Biochemist: The target is a serine kinase from Eubacteriales, possibly just one domain: MVKKTVKINTMQEADRFNKICSRFDCDMDLARGKYYVDAKSIMGIFSLDLSETLELVADTDEEEKIEKMFADFIQK

The starting binder is an antibody Fv, numbered sequentially along each chain: VH: EVQLVESGGVLVKPGGSLKLSCAASGFTFSSYWMSWVRQTPEKRLEWVATIDKGGTKKYYTDDVKGRFTVSRDNARNNLFLQMSHLRSEDTGIYYCSRIHDGGGMDFWGRGTTLTVSS VL: DIQMTQSPTSLSVSVGETVTITCRISENLLDLFAWYQQKEGKSPQLLVYAVDKLADGVPSRFSGSGSGTQYSLKINSLQSEDFGNYYCQHFTPFFSTFGGGTKVEIK

The two are predicted to dock like this:
């Protein structure tokens, strides 16, 4: 399980984020506290308050791949 | 089975008001964004309004802003469209639609017909 | 405002022919295109969402494609039940634009 703090600033970024999530076979979620949405659902992403930072939760062991593919969104 | 049943469409004079309803069944209504789409007599499809799962985010096409209000009652599985200051250009078949999680409208009701005429 | 042009406006085709319907938009905000079929006297039915994903129960002879400002619906080996009106939609959660429609008739 890989967890990364991410920020999505625009609807175009939300679309791109969603498309990256869809390239993975594992479960991909965006979380705010205990509230989870399916990151493979574009309407799920738009249901979130995107003015806040979020947690990407990926059910995979591939941390380096997550860091590479989501580099534009990951907060440092 | 997903079902969406619109009601309330009638003949109304210009300047009038009307509330459309949509009864939803066969799915978890509160888990979906919903939309109103109308079809003109010329068969053009026009998006009217969208409402999020919780009923707090509402979006309208420009020519209905200030005249139409979309709302939902998640406890009773109903979607509504309150309309005022109706114009002849508002004439059409009004569809209640469910928004697929991937975008687009995956289920549509049978429609209710609104005619705005003198 | 986003302008959308759907072409052709009408087609007269025989069963077994391949049909392509195209939508062009003036600017691309999101790659969330949908395609609908509407038969006479019926509500629209979703065929394709998110550019190229088939809705449940839609035959594989339908396919969507496109990017940027041009998107297409293809019907391979058209069947007699495929005649009717087809609409594209540039979908966003905040606003949406439909194409003007394409009437597909049996020749």
């Amino acid at each position: 399980m890989v967890k990364k703090t991410v920020k999505i600033n625009t609807m175009q970024e939300a679309d791109r984020f969603n498309k990256i999530c869809s390239r993975f076979d594992c479960d991909m979620d965006l979380a705010r506290g205990k509230y989870y949405v399916d990151a493979k659902s574009i309407m799920g992403i738009f249901s979130l308050d995107l003015s806040e930072t979020l947690e990407l939760v990926a059910d995979t062991d591939e941390e380096e791949k997550i860091e590479k593919m989501f580099a534009d969104f990951i907060q440092k | 089975e997903v079902q969406l049943v619109e009601s309330g469409g009638v003949l109304v004079k210009p300047g009038g008001s009307l509330k459309l309803s949509c009864a939803a069944s066969g799915f978890t209504f509160s888990s979906y964004w919903m939309s109103w789409v109308r079809q003109t007599p010329e068969k053009r499809l026009e998006w009217v309004a969208t409402i999020d799962k919780g009923g707090t985010k509402k979006y309208y096409t420009d020519d209905v802003k200030g005249r139409f209000t979309v709302s939902r009652d998640n406890a009773r599985n109903n979607l509504f469209l309150q309309m005022s200051h109706l114009r002849s250009e508002d004439t059409g078949i009004y569809y209640c639609s469910r928004i697929h999680d991937g975008g687009g409208m995956d289920f549509w009701g049978r429609g209710t017909t609104l005619t705005v005429s003198s | 405002d986003i302008q959308m042009t759907q072409s052709p406006t009408s087609l007269s085709v025989s069963v077994g022919e391949t049909v392509t319907i195209t939508c062009r938009i003036s600017e691309n905000l999101l790659d969330l295109f949908a395609w609908y079929q509407q038969k006479e006297g019926k509500s629209p039915q979703l065929l394709v969402y998110a550019v190229d994903k088939l809705a449940d129960g839609v035959p594989s002879r339908f396919s969507g494609s496109g990017s940027g400002t041009q998107y297409s619906l293809k019907i391979n080996s058209l069947q007699s039940e495929d005649f009717g009106n087809y609409y594209c939609q540039h979908f966003t959660p905040f606003f949406s634009t439909f194409g003007g429609g394409t009437k597909v008739e049996i020749k």

Where does it sit?

Structural biologist: On a mostly helical surface around target M11, D15, I42, M43, F46 and S47. I'll mark antibody residues VH or VL; the others are the target's. Nothing here was made or tested, so structures and binding effects are all predictions.

Biochemist: VL L30, in CDR-L1, rests against M11 and D15. Might VL L30I be expected to bind more poorly?

Structural biologist: No, it should bind better, and becomes the parent sequence. Isoleucine keeps both contacts and adds F46, so its branching probably fits this hydrophobic patch better.

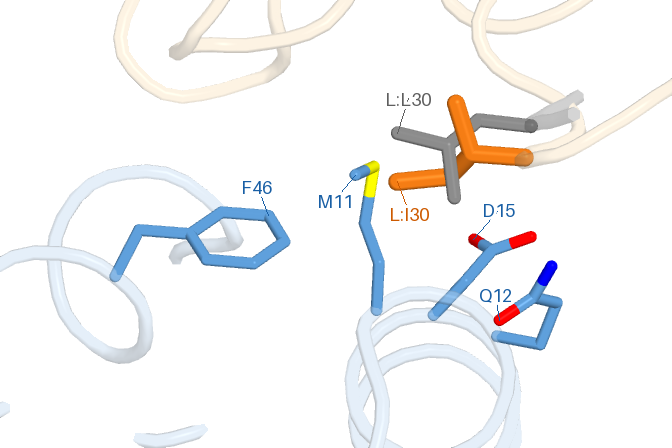
VL L30I beside target M11, Q12, D15 and F46, with the old side chain gray, the new orange and the target blue. Throughout, dashed lines are the polar contacts of just the one model drawn; the discussion ignores those that don't recur across predictions.

Biochemist: VL I30 touches M11, D15 and F46; VL F91 touches M43; VL F94 touches M11 and F46. Would VL I30R/F91Y/F94L strengthen the predicted grip?

Structural biologist: No, it weakens greatly, and no reliable pose emerges. Arginine may suit that patch poorly, but the three mutations can't be separated.

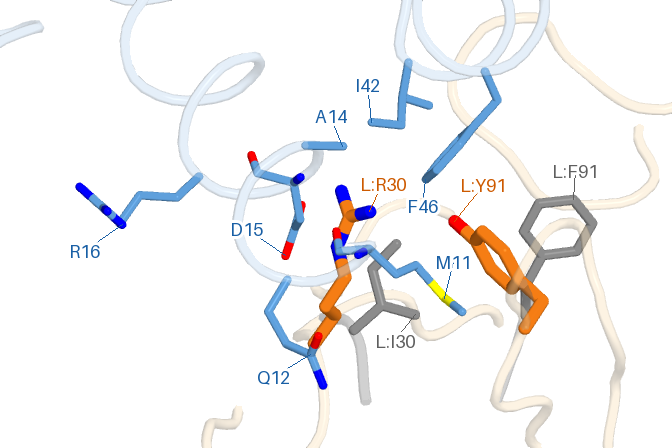
VL I30R/F91Y overlaid on the parent's pose, near target M11, D15, I42 and F46.

Biochemist: VH G102, in CDR-H3, grazes I42. What does VH G102Q do to predicted affinity?

Structural biologist: Nothing meaningful, although glutamine hydrogen-bonds to the K40 backbone. The parent sequence stays.

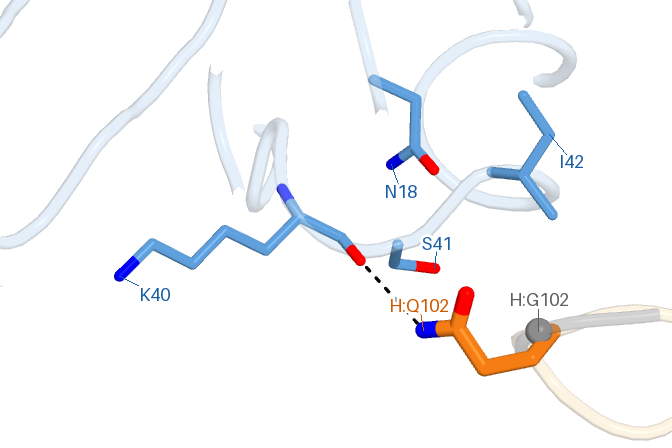
VH G102Q near target N18, K40, S41 and I42.

Biochemist: VL L29's backbone hydrogen-bonds to Q12, while VL I30 and F94 cover M11 and F46. Is VL L29K/I30Q/F94W predicted stronger or weaker?

Structural biologist: Much weaker, with no trustworthy pose. Both collapses put a polar residue at VL 30, which is suggestive, though both also alter VL 94.

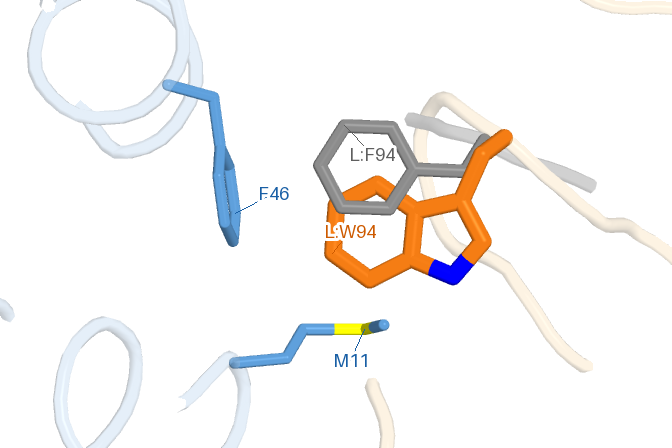
VL F94W overlaid on the parent's pose, beside target M11 and F46.

Biochemist: VL T92, in CDR-L3, contacts M11. Is VL T92L's predicted effect enhancing, neutral or detrimental?

Structural biologist: Detrimental. Leucine hardly reaches M11, VL P93 loses M43 and VL F94 loses F46. The larger side chain may displace the loop.

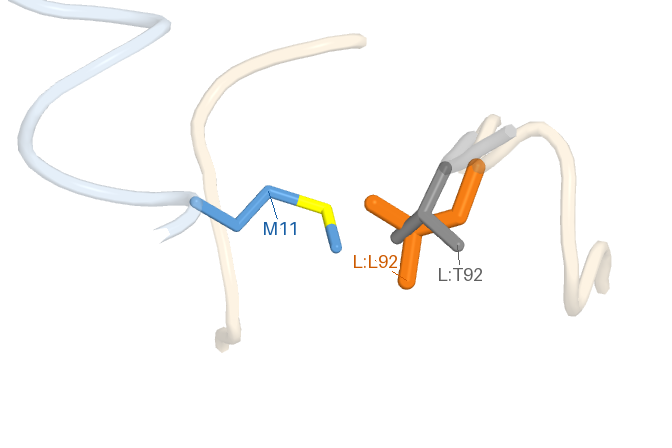
VL T92L beside target M11.

Biochemist: VH H100 brushes M43, VH G102 brushes I42, and VL F94 lies against M11 and F46. Would you expect VH H100N/G102Q with VL F94D to loosen the hold?

Structural biologist: No, it should tighten, and this becomes the parent sequence. Asparagine still brushes M43, glutamine bonds to the K40 backbone, and aspartate keeps only M11. VH D101 gains S41 contacts and VL P93 trades M43 for M11. VH G102Q alone was neutral, but no single mutation can be credited.

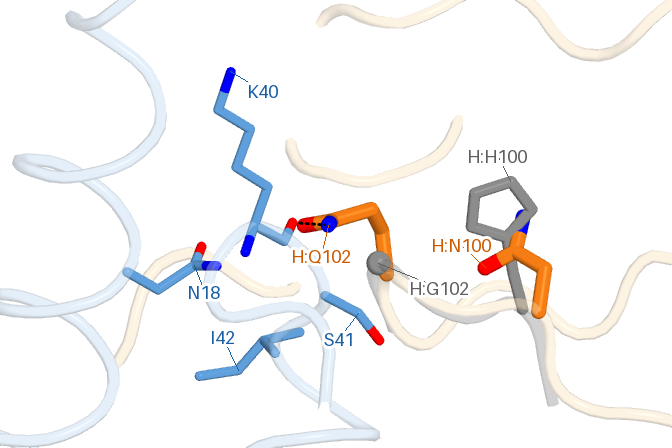
VH H100N/G102Q near target N18, K40, S41 and I42.

Biochemist: VH G103 only skims M43. Might VH G103F be expected to bind more poorly?

Structural biologist: Yes, far poorer binding is expected. The ring meets I42, M43 and F46, but VH W33 loses F46 and its hydrogen bond to S47. Bulk here probably crowds out existing contacts.

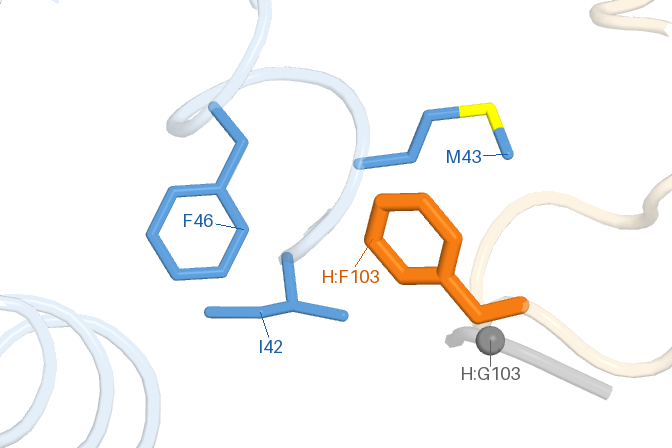
VH G103F against target I42, M43 and F46.

Biochemist: VL P93 sits against M11 and F46. Would VL P93F strengthen the modelled grip?

Structural biologist: No, it weakens. Phenylalanine touches the same pair, but VL D94 loses M11. Proline's rigidity may help shape the loop.

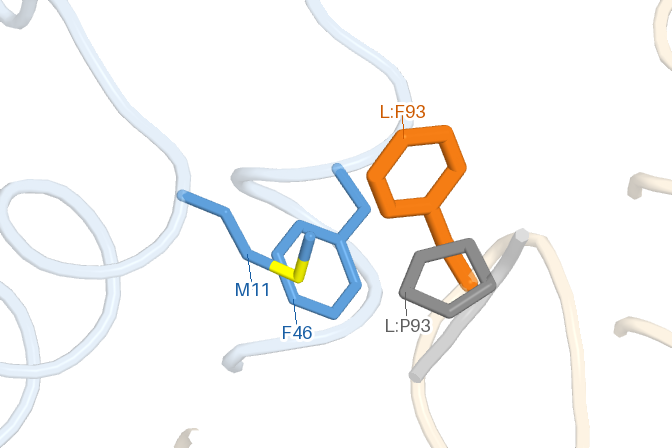
VL P93F beside target M11 and F46.

Biochemist: VL F91 leans on M43. What does VL F91Q do to computed affinity?

Structural biologist: It holds steady, though glutamine makes no lasting contact and VL D94 loses M11. The ring seems dispensable.

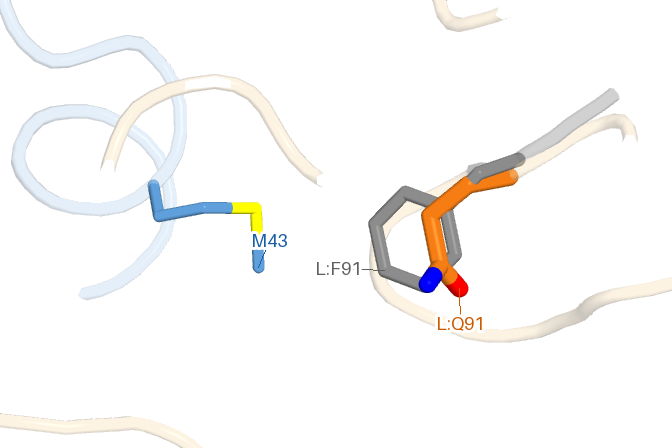
VL F91Q near target M43.

Biochemist: VH D101 touches S41 and hydrogen-bonds through its backbone to S41, I42 and M43. VL L32 touches I42, and VL P93 touches M11 and F46. Is VH D101L with VL L32M/P93M predicted stronger or weaker?

Structural biologist: Weaker. The backbone bonds and I42 contact survive, but leucine no longer packs against S41, VL positions 93 and 94 lose M11, and VL I30 loses F46. Any of these could contribute.

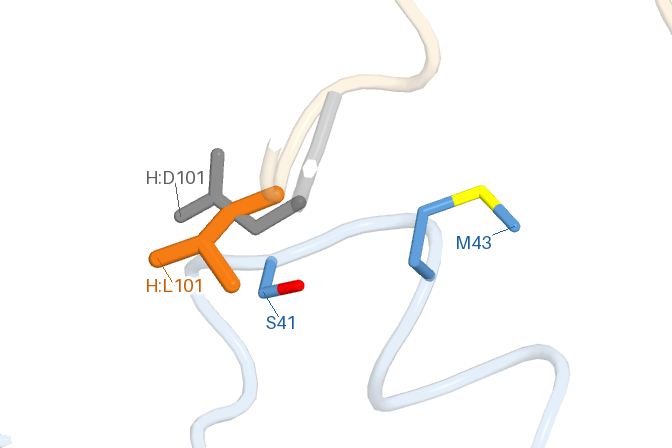
VH D101L beside target S41 and M43.

Biochemist: VH K53 grazes S47, VH I99 contacts M43, and VL I30 meets Q12, D15 and F46. How would you classify the predicted effect of VH K53R/I99R with VL I30F?

Structural biologist: Detrimental. VH R53 only skims the target, VH R99 loses M43, and VL F30 trades F46 for M11. VL D31's salt bridge to K19 also goes. Lost hydrophobic packing is one plausible cause.

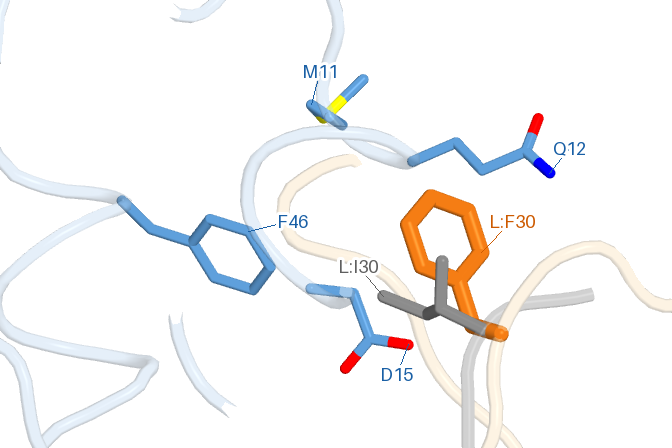
VL I30F near target M11, Q12, D15 and F46.

Biochemist: Besides that salt bridge, VL D31 makes a backbone hydrogen bond to D15, close to its like charge. Would you expect VL D31Y to loosen the hold?

Structural biologist: Yes, it should loosen. The backbone bond remains, but the bridge disappears and VL I30 loses F46. Pairing with K19 apparently outweighs repulsion from D15.

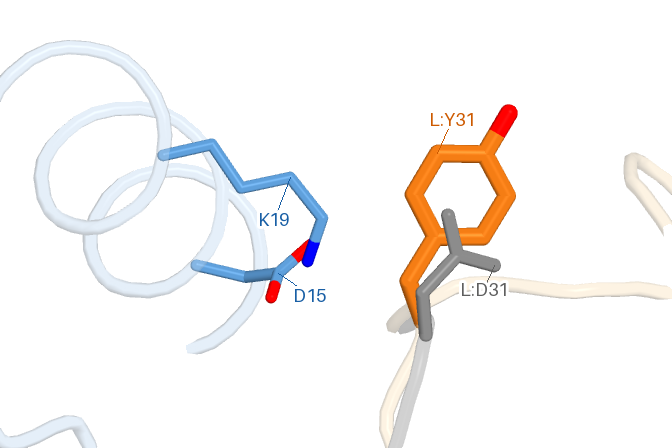
VL D31Y near target D15 and K19.

Biochemist: VH D101 lies against S41, its backbone bonded to S41, I42 and M43. Might VH D101E be expected to bind more poorly?

Structural biologist: No, binding should be similar. Glutamate keeps everything and adds a side-chain bond to S41. The backbone bonds probably matter more.

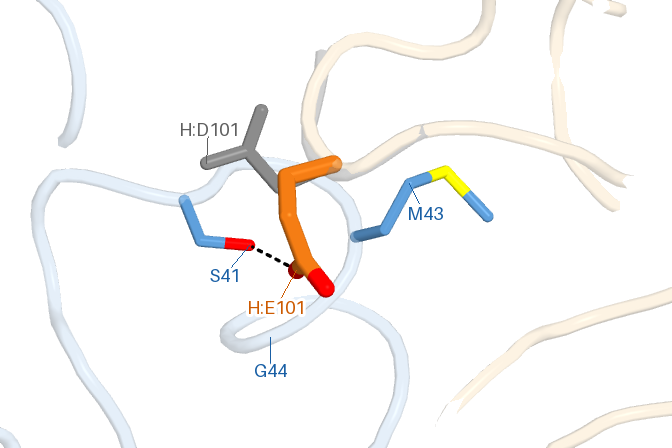
VH D101E beside target S41, M43 and G44.

Biochemist: VH K53, in CDR-H2, scarcely reaches S47. Would VH K53F strengthen the predicted grip?

Structural biologist: Yes, and it becomes the parent sequence. The ring settles against S47, as does VH K57, although VH W33 and K57 lose hydrogen bonds to that serine. Covering this edge seems to repay the loss.

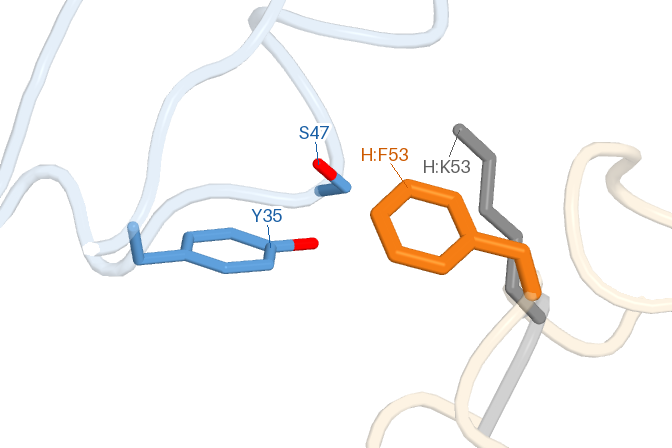
VH K53F near target Y35 and S47.

Biochemist: VH M105 has no lasting target contact. What does VH M105L do to modelled affinity?

Structural biologist: Nothing meaningful. VL L32 picks up F46, but the new leucine also stays off the target.

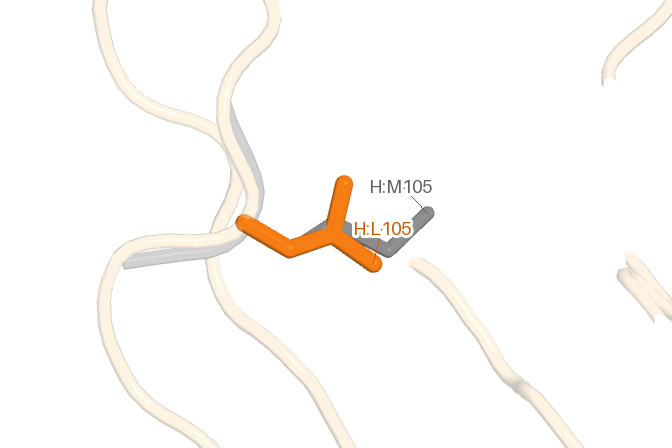
VH M105L, with no target residue close enough to draw.

Biochemist: VL F91 still rests on M43. Is VL F91N predicted stronger or weaker?

Structural biologist: Neither; about equal. Like glutamine, asparagine gives up M43, perhaps tolerably because other residues cover it.

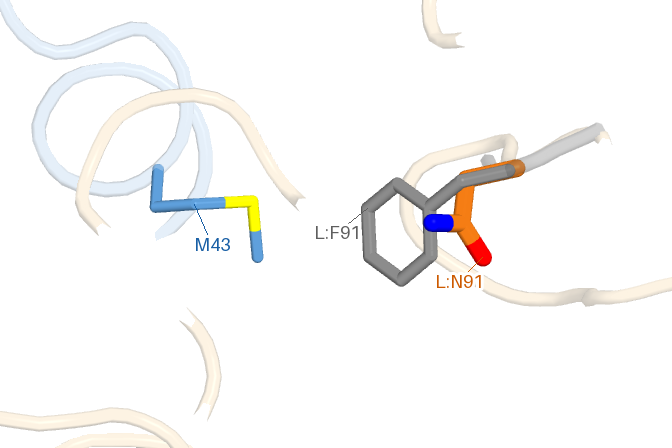
VL F91N near target M43.

Biochemist: VH W33, in CDR-H1, covers M43, F46 and S47 and hydrogen-bonds to the M43 backbone. VH D52 grazes S47, and VH Q102 bonds to the K40 backbone. Is VH W33V/D52N/Q102Y predicted to be enhancing, neutral or detrimental?

Structural biologist: Strongly detrimental. Valine keeps only packing on M43, asparagine still grazes S47, and tyrosine exchanges the K40 bond for I42 contact. Losing the broad indole is my suspect, though it isn't isolated.

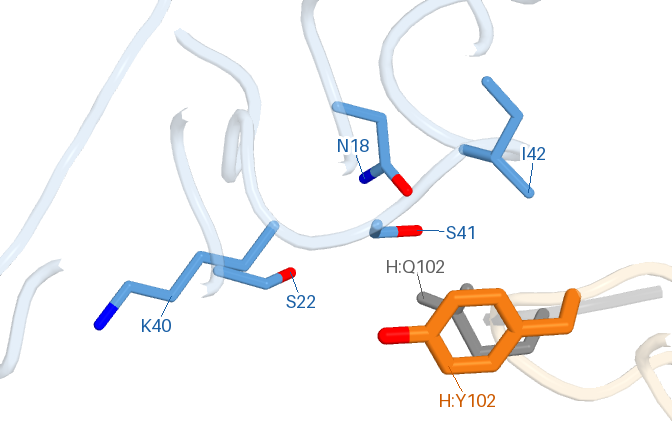
VH Q102Y near target N18, K40, S41 and I42.

Biochemist: With VH W33 on M43, F46 and S47, VH Q102 bonded to K40 and VL L29 brushing Q12, would you expect VH W33F/Q102Y with VL L29I to loosen the hold?

Structural biologist: Yes, it should loosen. Phenylalanine keeps M43 and S47 but loses F46 and the hydrogen bond. Tyrosine touches I42 while retaining the K40 bond, and isoleucine reaches M11. The milder drop fits a ring partly replacing tryptophan, though the other mutations confound that.

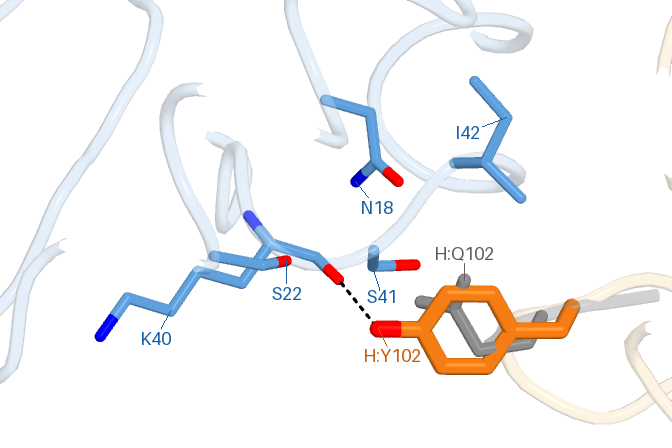
VH Q102Y beside target N18, K40, S41 and I42.

Biochemist: Which design comes out best?

Structural biologist: VH K53F/H100N/G102Q with VL L30I/F94D, predicted to bind far better than the start, with a confidently modelled interface: VH: EVQLVESGGVLVKPGGSLKLSCAASGFTFSSYWMSWVRQTPEKRLEWVATIDFGGTKKYYTDDVKGRFTVSRDNARNNLFLQMSHLRSEDTGIYYCSRINDQGGMDFWGRGTTLTVSS VL: DIQMTQSPTSLSVSVGETVTITCRISENLIDLFAWYQQKEGKSPQLLVYAVDKLADGVPSRFSGSGSGTQYSLKINSLQSEDFGNYYCQHFTPDFSTFGGGTKVEIK

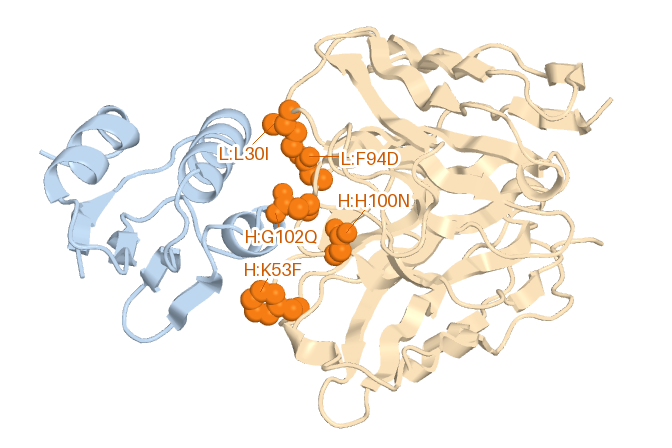
The final complex, target pale blue and binder pale orange, with mutated side chains as orange spheres.

Biochemist: So what does this target want?

Structural biologist: The predictions favor close-fitting hydrophobic cover over M11, I42, M43 and F46: isoleucine at VL 30, proline at VL 93 and, less certainly, tryptophan at VH 33 and isoleucine at VH 99. Around that, they favor phenylalanine at VH 53 against S47, aspartate at VL 31 facing K19, and VH 101 bonding through its backbone to S41, I42 and M43, with either acidic side chain. VL 91 tolerates polar amides, and VL 94 needn't be aromatic. Avoid bulk at VH 103, leucine at VL 92 and probably polar residues at VL 30: new contacts seem to help little when they displace established ones.